The target is the large ribosomal subunit protein uL10 from Saccharophagus degradans.

Here is its sequence: MAIRLEDKKAIVAEVNETAANALSLVVADARGVTVGAMDTLRKQARESGVRLQVVRNTLAKRAIEGTDFECVKDALVGPSIFGFSMEDPGAAARLFKDFAKEQSKFEIKALSVGGKLLEAGQIDALAKLPTLEQALGQLASVMIAPVTKLVRTFNEVPTKVTRVVAAVRDQKQDAA

And here is the starting binder: SKYKETIFMLLNHINEARKLTAKVEKEAKKLKKKGKDGEAEGLVIFLIIYNIKFLIKLKKHLQ

Backbone model:
């Protein structure tokens, strides 16, 4: 009977699909965490758009092949729980960081974003990544700051800025 | 996905734009101290163009 093989294929396919669509990944060791605490983590993950998956290392390694998260392959030692951020790039990092504060047995093992492997100590950097809405606000801030500085420094709305904006708009160069 | 690509384009530009802004602020200060206000203004205009070019790239990506 091939039930165990089909179960393994289904697990690999599910994790691979999740990994292909995820923005970031946090890997942790949850040995010794109580069932009640894990239920709390699962509830919080649903609320924050984090997909949790507990997978044997051999299946996990196969599942992440060909994805941006392949780089974590060598960090998969011992049992692991995966937290995939699906819409908010920092969600899994924030969730796991906060949970690890309350659960001493919950240990962050590795992180990945944008095809890059990060060490557990870099979880704060991943947790601080903005949502899409926040990123758009930060973009607006970055664009307005030099205009504001120009007005303050030179006490006028520069005609040069207006002409340059028009010239850049008229350029046909598109490096897309 | 296009959503994933868009978020990472935004994050990368924001990071690089902040680094460039810090560098421009430092150099513009030096130039103003030397009385070279036109050159300081030119650096700030360059930064404005840099950010506008990203918006054009992003708009094309989203179409």
């Amino acid at each position: 009977m091939a039930i165990r093989l089909e179960d393994k294929k289904a697990i690999v396919a599910e994790v691979n699909e999740t990994a292909a669509n995820a923005l970031s990944l946090v890997v942790a060791d949850a040995r010794g965490v109580t069932v009640g605490a894990m239920d709390t983590l699962r509830k919080q993950a649903r609320e924050s758009g984090v997909r949790l998956q507990v997978v044997r290392n051999t299946l996990a390694k196969r599942a992440i092949e060909g994805t941006d998260f392949e780089c974590v392959k060598d960090a998969l030692v011992g049992p692991s729980i995966f937290g995939f951020s699906m819409e908010d790039p920092g969600a899994a990092a924030r969730l796991f960081k906060d949970f690890a504060k309350e659960q001493s047995k919950f240990e962050i093992k590795a992180l990945s974003v944008g095809g890059k492997l990060l060490e557990a100590g870099q979880i704060d950097a991943l947790a601080k990544l903005p949502t899409l809405e926040q990123a758009l606000g930060q973009l607006a801030s970055v664009m307005i700051a030099p205009v504001t500085k120009l007005v303050r420094t030179f006490n006028e709305v520069p005609t040069k800025v207006t002409r340059v904006v028009a010239a850049v708009r008229d350029q046909k160069q598109d490096a897309a | 996905s296009k959503y994933k690509e868009t978020i990472f384009m935004l994050l990368n530009h924001i990071n690089e734009a902040r680094k460039l802004t810090a560098k421009v602020e430092k150099e513009a200060k030096k130039l103003k101290k030397k009385g070279k206000d036109g050159e300081a203004e030119g650096l700030v205009i360059f930064l404005i163009i840099y950010n506008i070019k990203f918006l054009i790239k992003l708009k094309k990506h989203l179409q």

Every structure and binding outcome that follows is computed, and none is measured.

Our first step makes four substitutions in the binder: T21Q, E41M, Y50F and N51H. Modelled against the target, this variant shows a large loss in affinity. Binder Glu41 normally lies against target Leu150 and Phe154 and pairs with target Lys160, while binder Asn51 touches target Met143. The variant cannot be placed reliably, so we have no new contacts to inspect, and the start remains our working design.

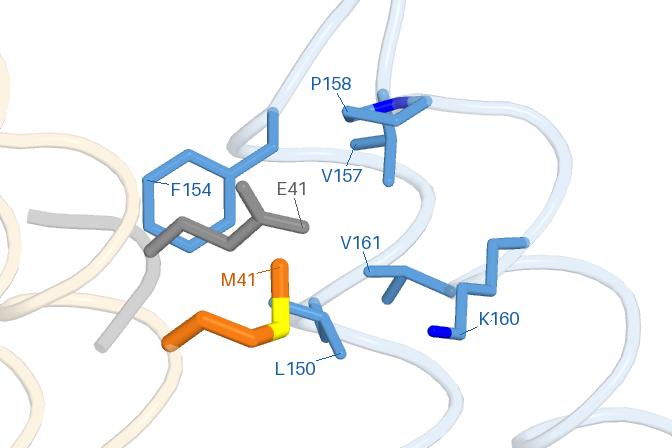
E41M, with the old side chain in gray, the new one in orange, and target residues including Leu150, Phe154 and Lys160 in blue. Each close-up shows one of several predicted models, with close polar atoms joined by dashes; a bond that most other predictions lack is treated as absent in the text.

Next comes N51H alone, and owing to it the predicted complex weakens. Histidine keeps the asparagine's contact with target Met143 and adds Val142. Elsewhere, though, some packing on target Pro146, Lys149 and Leu150 disappears, which may outweigh the local gain.

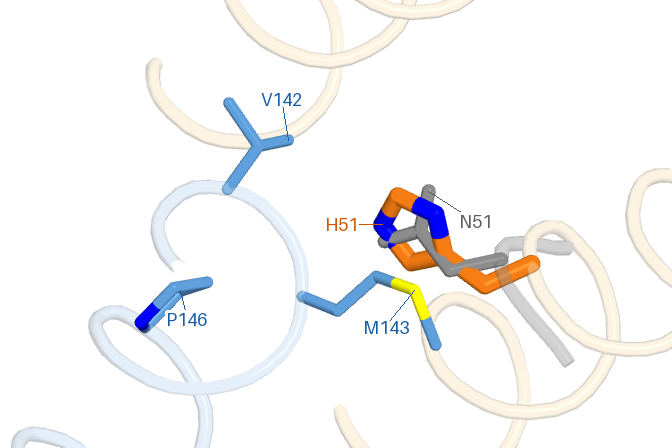
N51H beside target Val142, Met143 and Pro146.

Now we compute R18Y, N51F, L55I and K57N against the working design, and the outcome is strongly negative for binding. Binder Asn51 and Leu55 both rest on target Met143 beforehand. That patch may be disturbed, but without a trustworthy structure we cannot assign the cause.

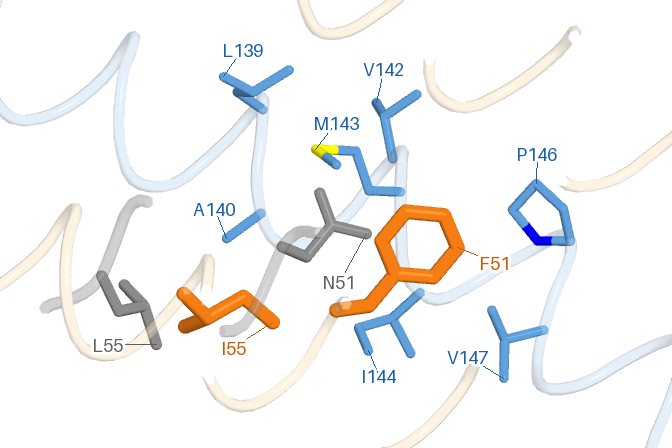
N51F and L55I near target Leu139, Val142 and Met143.

Variant E41M, modelled by itself, shows a large loss in affinity, again with no reliable placement. Methionine could in principle cover target Leu150 and Phe154, but it has no charge to replace the glutamate's salt bridge to target Lys160. That is a plausible reason, and this substitution could be enough to explain our first step.

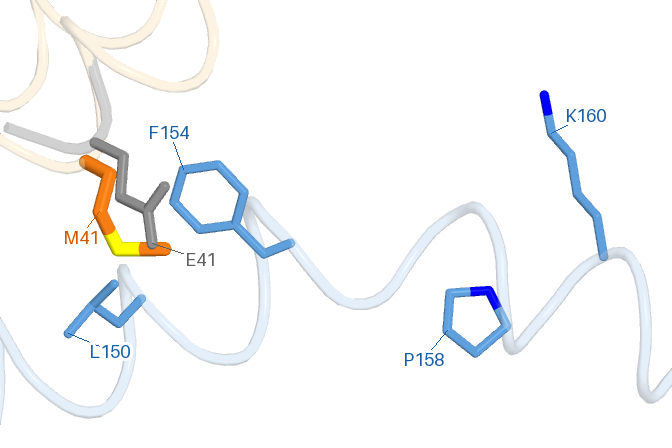
E41M among target Leu150, Phe154, Pro158 and Lys160.

With K4R, in the binder's first helix, the predicted complex weakens slightly. Arginine preserves the lysine's salt bridge to target Asp68 and hydrogen bond to the backbone of target Ala22, and adds one to Ala20. The contacts do not explain the small decline.

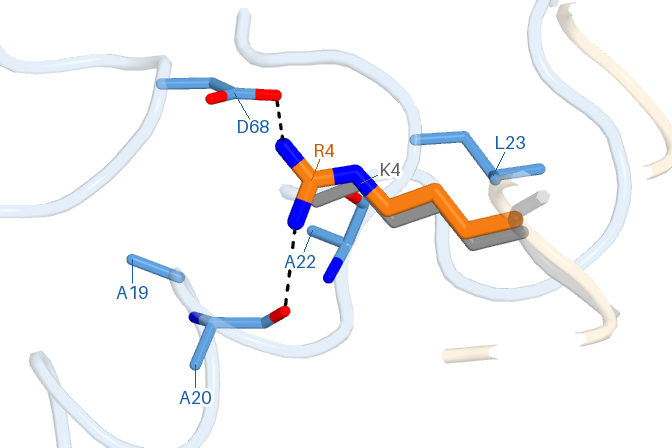
K4R with target Ala20, Ala22, Leu23 and Asp68.

Computed against the working design, I48Y in the second helix comes out about flat for binding. Isoleucine touches target Pro146, Val147 and Val161, whereas tyrosine touches Met143 and Val147. It looks like an even trade of hydrophobic contacts, and we keep isoleucine.

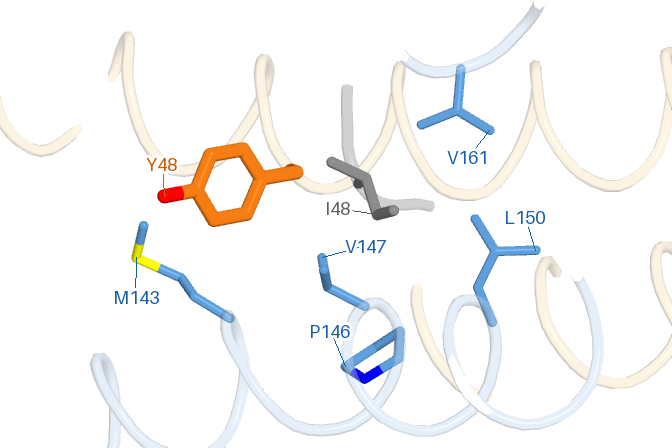
I48Y amid target Met143, Pro146, Val147 and Val161.

Variant R18H gives a slight loss in predicted affinity. The binder's arginine only grazes target Gln138 and Val142, and histidine grazes Val142 alone. A small effect fits a position at the edge of the interface.

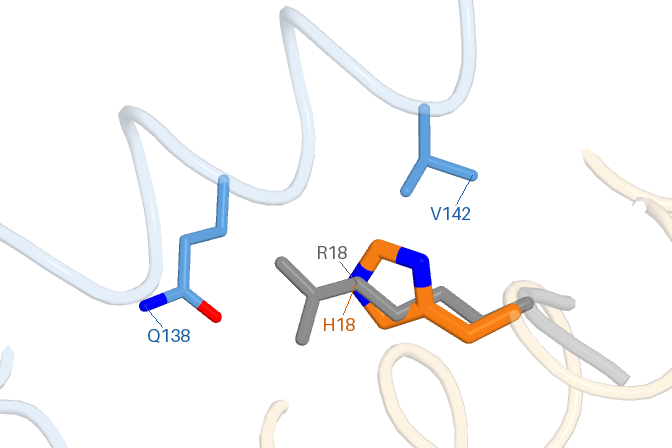
R18H opposite target Gln138 and Val142.

The next step is I7Y, and owing to it the predicted complex strengthens greatly. Isoleucine, in the first helix, reaches only target Leu132. Tyrosine spreads across target Leu23, Pro89, Pro130 and Leu132 and forms a hydrogen bond to the Pro130 backbone. This site seems to suit a broad ring with a polar tip, which can cover nonpolar surface and satisfy a backbone group at once. I7Y joins the working design.

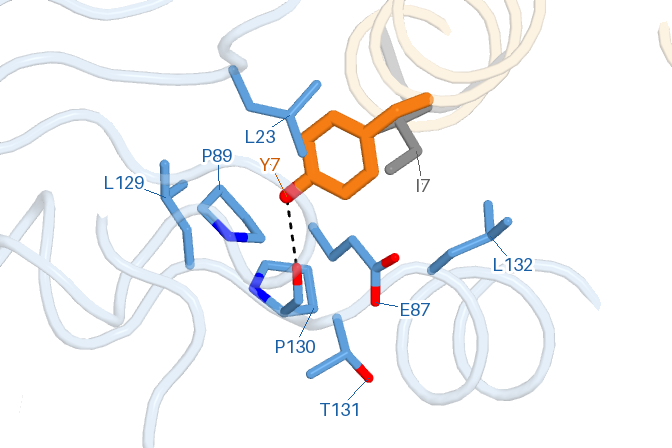
I7Y with target Leu23, Pro89, Pro130 and Leu132.

Against this new working design we compute I52V, K53L, L55M and K60F, and the outcome is negative for binding. Binder position 52 moves from brushing target Met143 to touching target Val168, while position 55 stays on Met143. Positions 53 and 60 make no lasting contact before or after, so those lysines become hydrophobic for no evident return. No single substitution can take the blame.

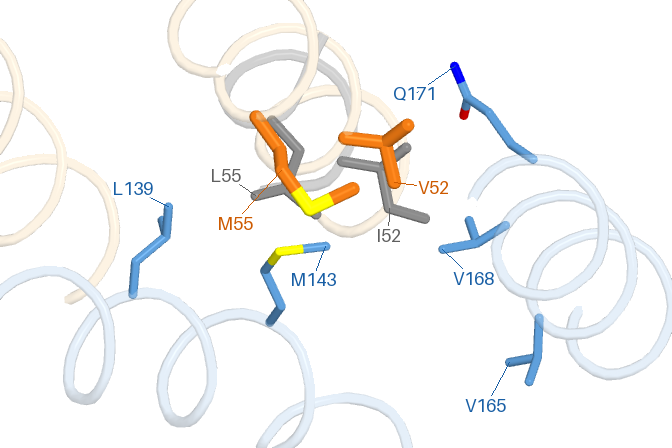
I52V and L55M near target Met143 and Val168.

The variant with Y3K, I14V, E25W and I48L shows essentially no change in predicted affinity. Binder Lys3 exchanges the tyrosine's packing and hydrogen bond for a salt bridge to target Glu87, and binder Val14 no longer reaches target Ala135. The tryptophan extends beyond target Lys149 to Leu150 and Thr153, and the leucine swaps target Pro146 for Val164. Gains and losses may cancel, and we carry none forward.

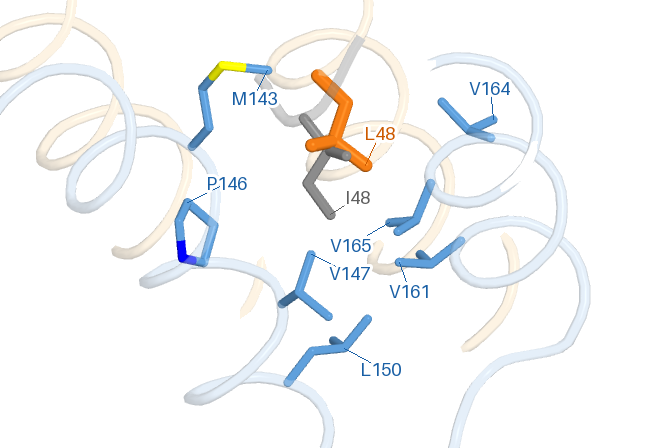
I48L near target Pro146, Val147 and Val164.

With H13F, the modelled complex holds about as before. Histidine skims target Leu139, while phenylalanine settles against both Leu139 and Met143. The added packing brings no clear benefit, so histidine stays.

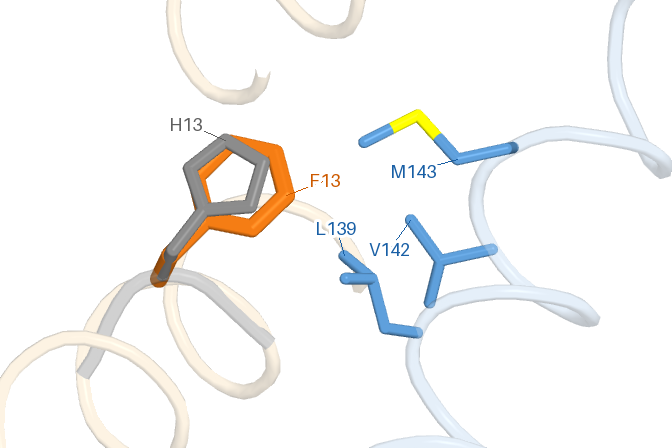
H13F facing target Leu139, Val142 and Met143.

Computed together, R18V, K32S, I52Y and F54V are strongly negative for binding. Binder Ser32 lacks the lysine's hydrogen bond to the backbone of target Thr153, and binder Val54 loses the phenylalanine's hold on target Leu139. The new tyrosine reaches target Val168 and Gln171. Shortening the other side chains may cost more than that returns, though we cannot separate the effects.

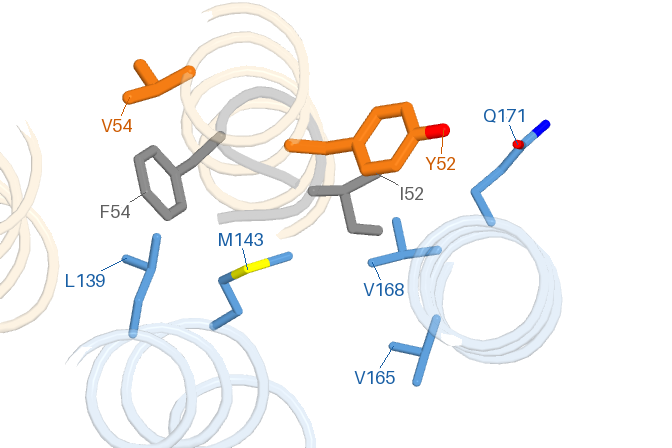
I52Y and F54V with target Leu139, Met143, Val168 and Gln171.

Variant E25D, modelled against the target, shows a gain in affinity. In the working design, binder Glu25 leans on target Lys149 without the salt bridge it had at the start. Aspartate makes that bridge, perhaps because its shorter side chain positions the same charge more favorably. We carry E25D forward.

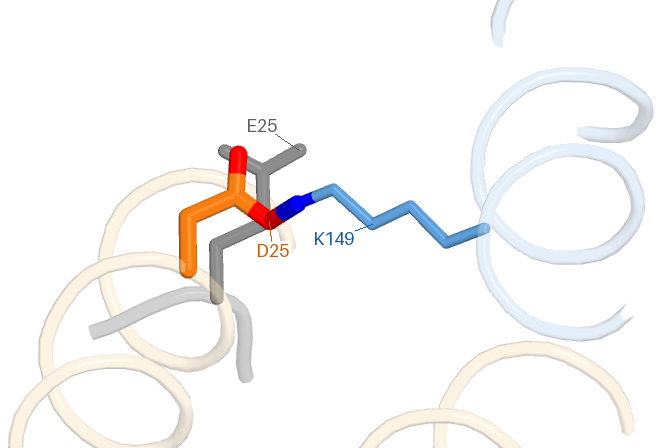
E25D beside target Lys149.

Then comes I48F, and the predicted complex weakens. Isoleucine here covers target Pro146, Val147 and Leu150, but phenylalanine touches only Met143. Tyrosine was tolerated earlier and kept target Val147, so the trouble may lie in leaving that patch altogether more than in having a ring.

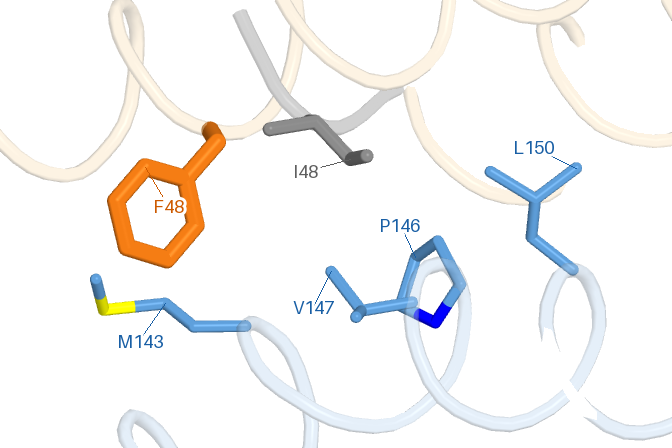
I48F with target Met143, Pro146, Val147 and Leu150.

We compute Y7L against the working design, and the outcome is negative for binding. Leucine still touches target Leu23, Pro89 and Leu132, but loses both the packing and the hydrogen bond at Pro130. This supports the idea that the tyrosine's reach and hydroxyl matter.

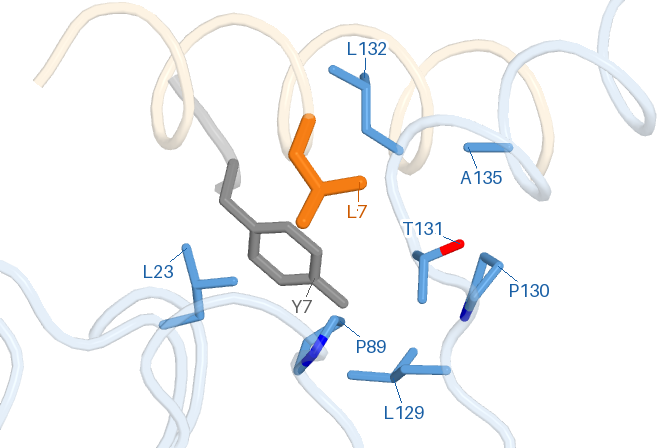
Y7L among target Leu23, Pro89, Pro130 and Leu132.

The variant combining S1H, Y3W, D25Q and I48Y shows a large loss in predicted affinity. The histidine only brushes target Asn21, and the tryptophan keeps target Leu132 while giving up Leu23 and Glu87. Neutral glutamine cannot form the salt bridge to target Lys149, and the tyrosine again shifts toward target Met143. Since I48Y alone was neutral in an earlier design, suspicion falls on the others or on the combination.

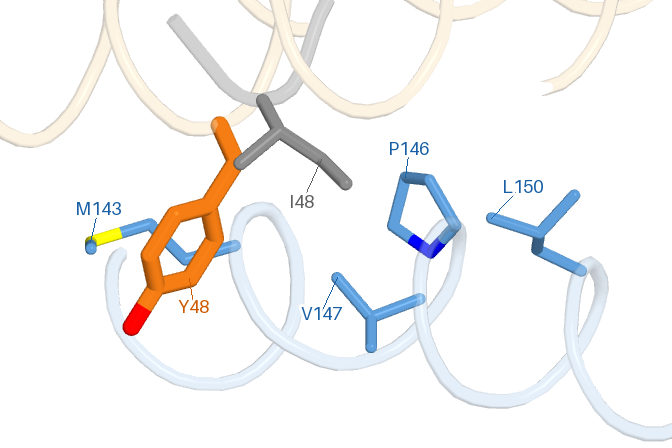
I48Y alongside target Met143, Pro146, Val147 and Leu150.

With R18N, the predicted complex stays much as it was. Arginine's glancing contacts with target Gln138 and Val142 become a glancing contact with Val142 only. This position again seems to contribute little, and we keep arginine.

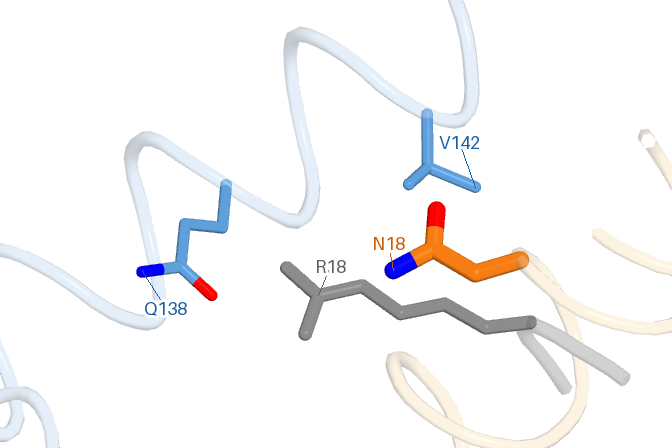
R18N near target Gln138 and Val142.

We compute L10I, K32L, V44Y and N51H against the working design, and the outcome is slightly positive for binding. Binder Ile10 keeps target Ala135 and Leu139 but drops Leu136. Binder Leu32 meets target Phe154, where the lysine by now has no stable partner. The valine touches only target Pro146, and tyrosine adds Lys149, Leu150 and Phe154. Binder His51 keeps target Met143 and adds packing and a backbone hydrogen bond at target Val142. Meanwhile, binder Asp25 loses its salt bridge. Wider hydrophobic coverage may explain the net gain, but no one substitution earns the credit, and N51H alone was unfavorable earlier. All four are kept.

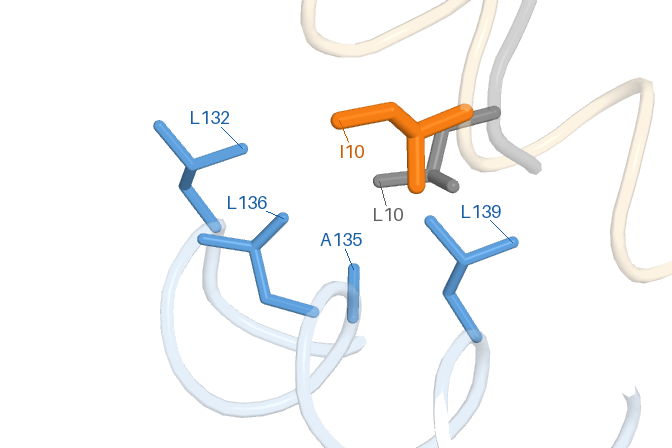
L10I with target Leu132, Ala135, Leu136 and Leu139.

The best design overall therefore carries I7Y, L10I, E25D, K32L, V44Y and N51H. Its interface is modelled with confidence, and it is predicted to bind far better than the start.

Here is its sequence: SKYKETYFMILNHINEARKLTAKVDKEAKKLLKKGKDGEAEGLYIFLIIYHIKFLIKLKKHLQ

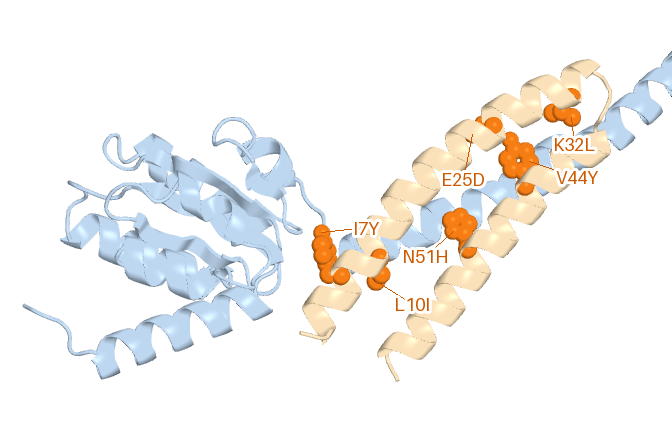
The final complex, with the target in pale blue, the binder in pale orange, and side chains that differ from the start as orange spheres.

So what does this target want? Most clearly, the predictions favor tyrosine at binder position 7, lying among target Leu23, Pro89 and Leu132 and bonding to the backbone of target Pro130. Nearby, binder Tyr3, Lys4 and Phe8 together supply aromatic packing, hydrogen bonds to the target backbone and a salt bridge to target Asp68. Hydrophobic side chains at binder positions 10, 14, 54 and 55 cover target Ala135, Leu139 and Met143, and isoleucine at 48 suits target Pro146 and Val147.

Farther along, the predictions favor glutamate at binder position 41 and aspartate at 25, although neither holds a salt bridge in the final model. Binder Ile10, Leu32, Tyr44 and His51 are mildly favored as a group. The predictions argue against methionine at 41, leucine in place of tyrosine at 7, and phenylalanine at 48. And as binder positions 4 and 13 show, an extra contact does not by itself mean better predicted binding.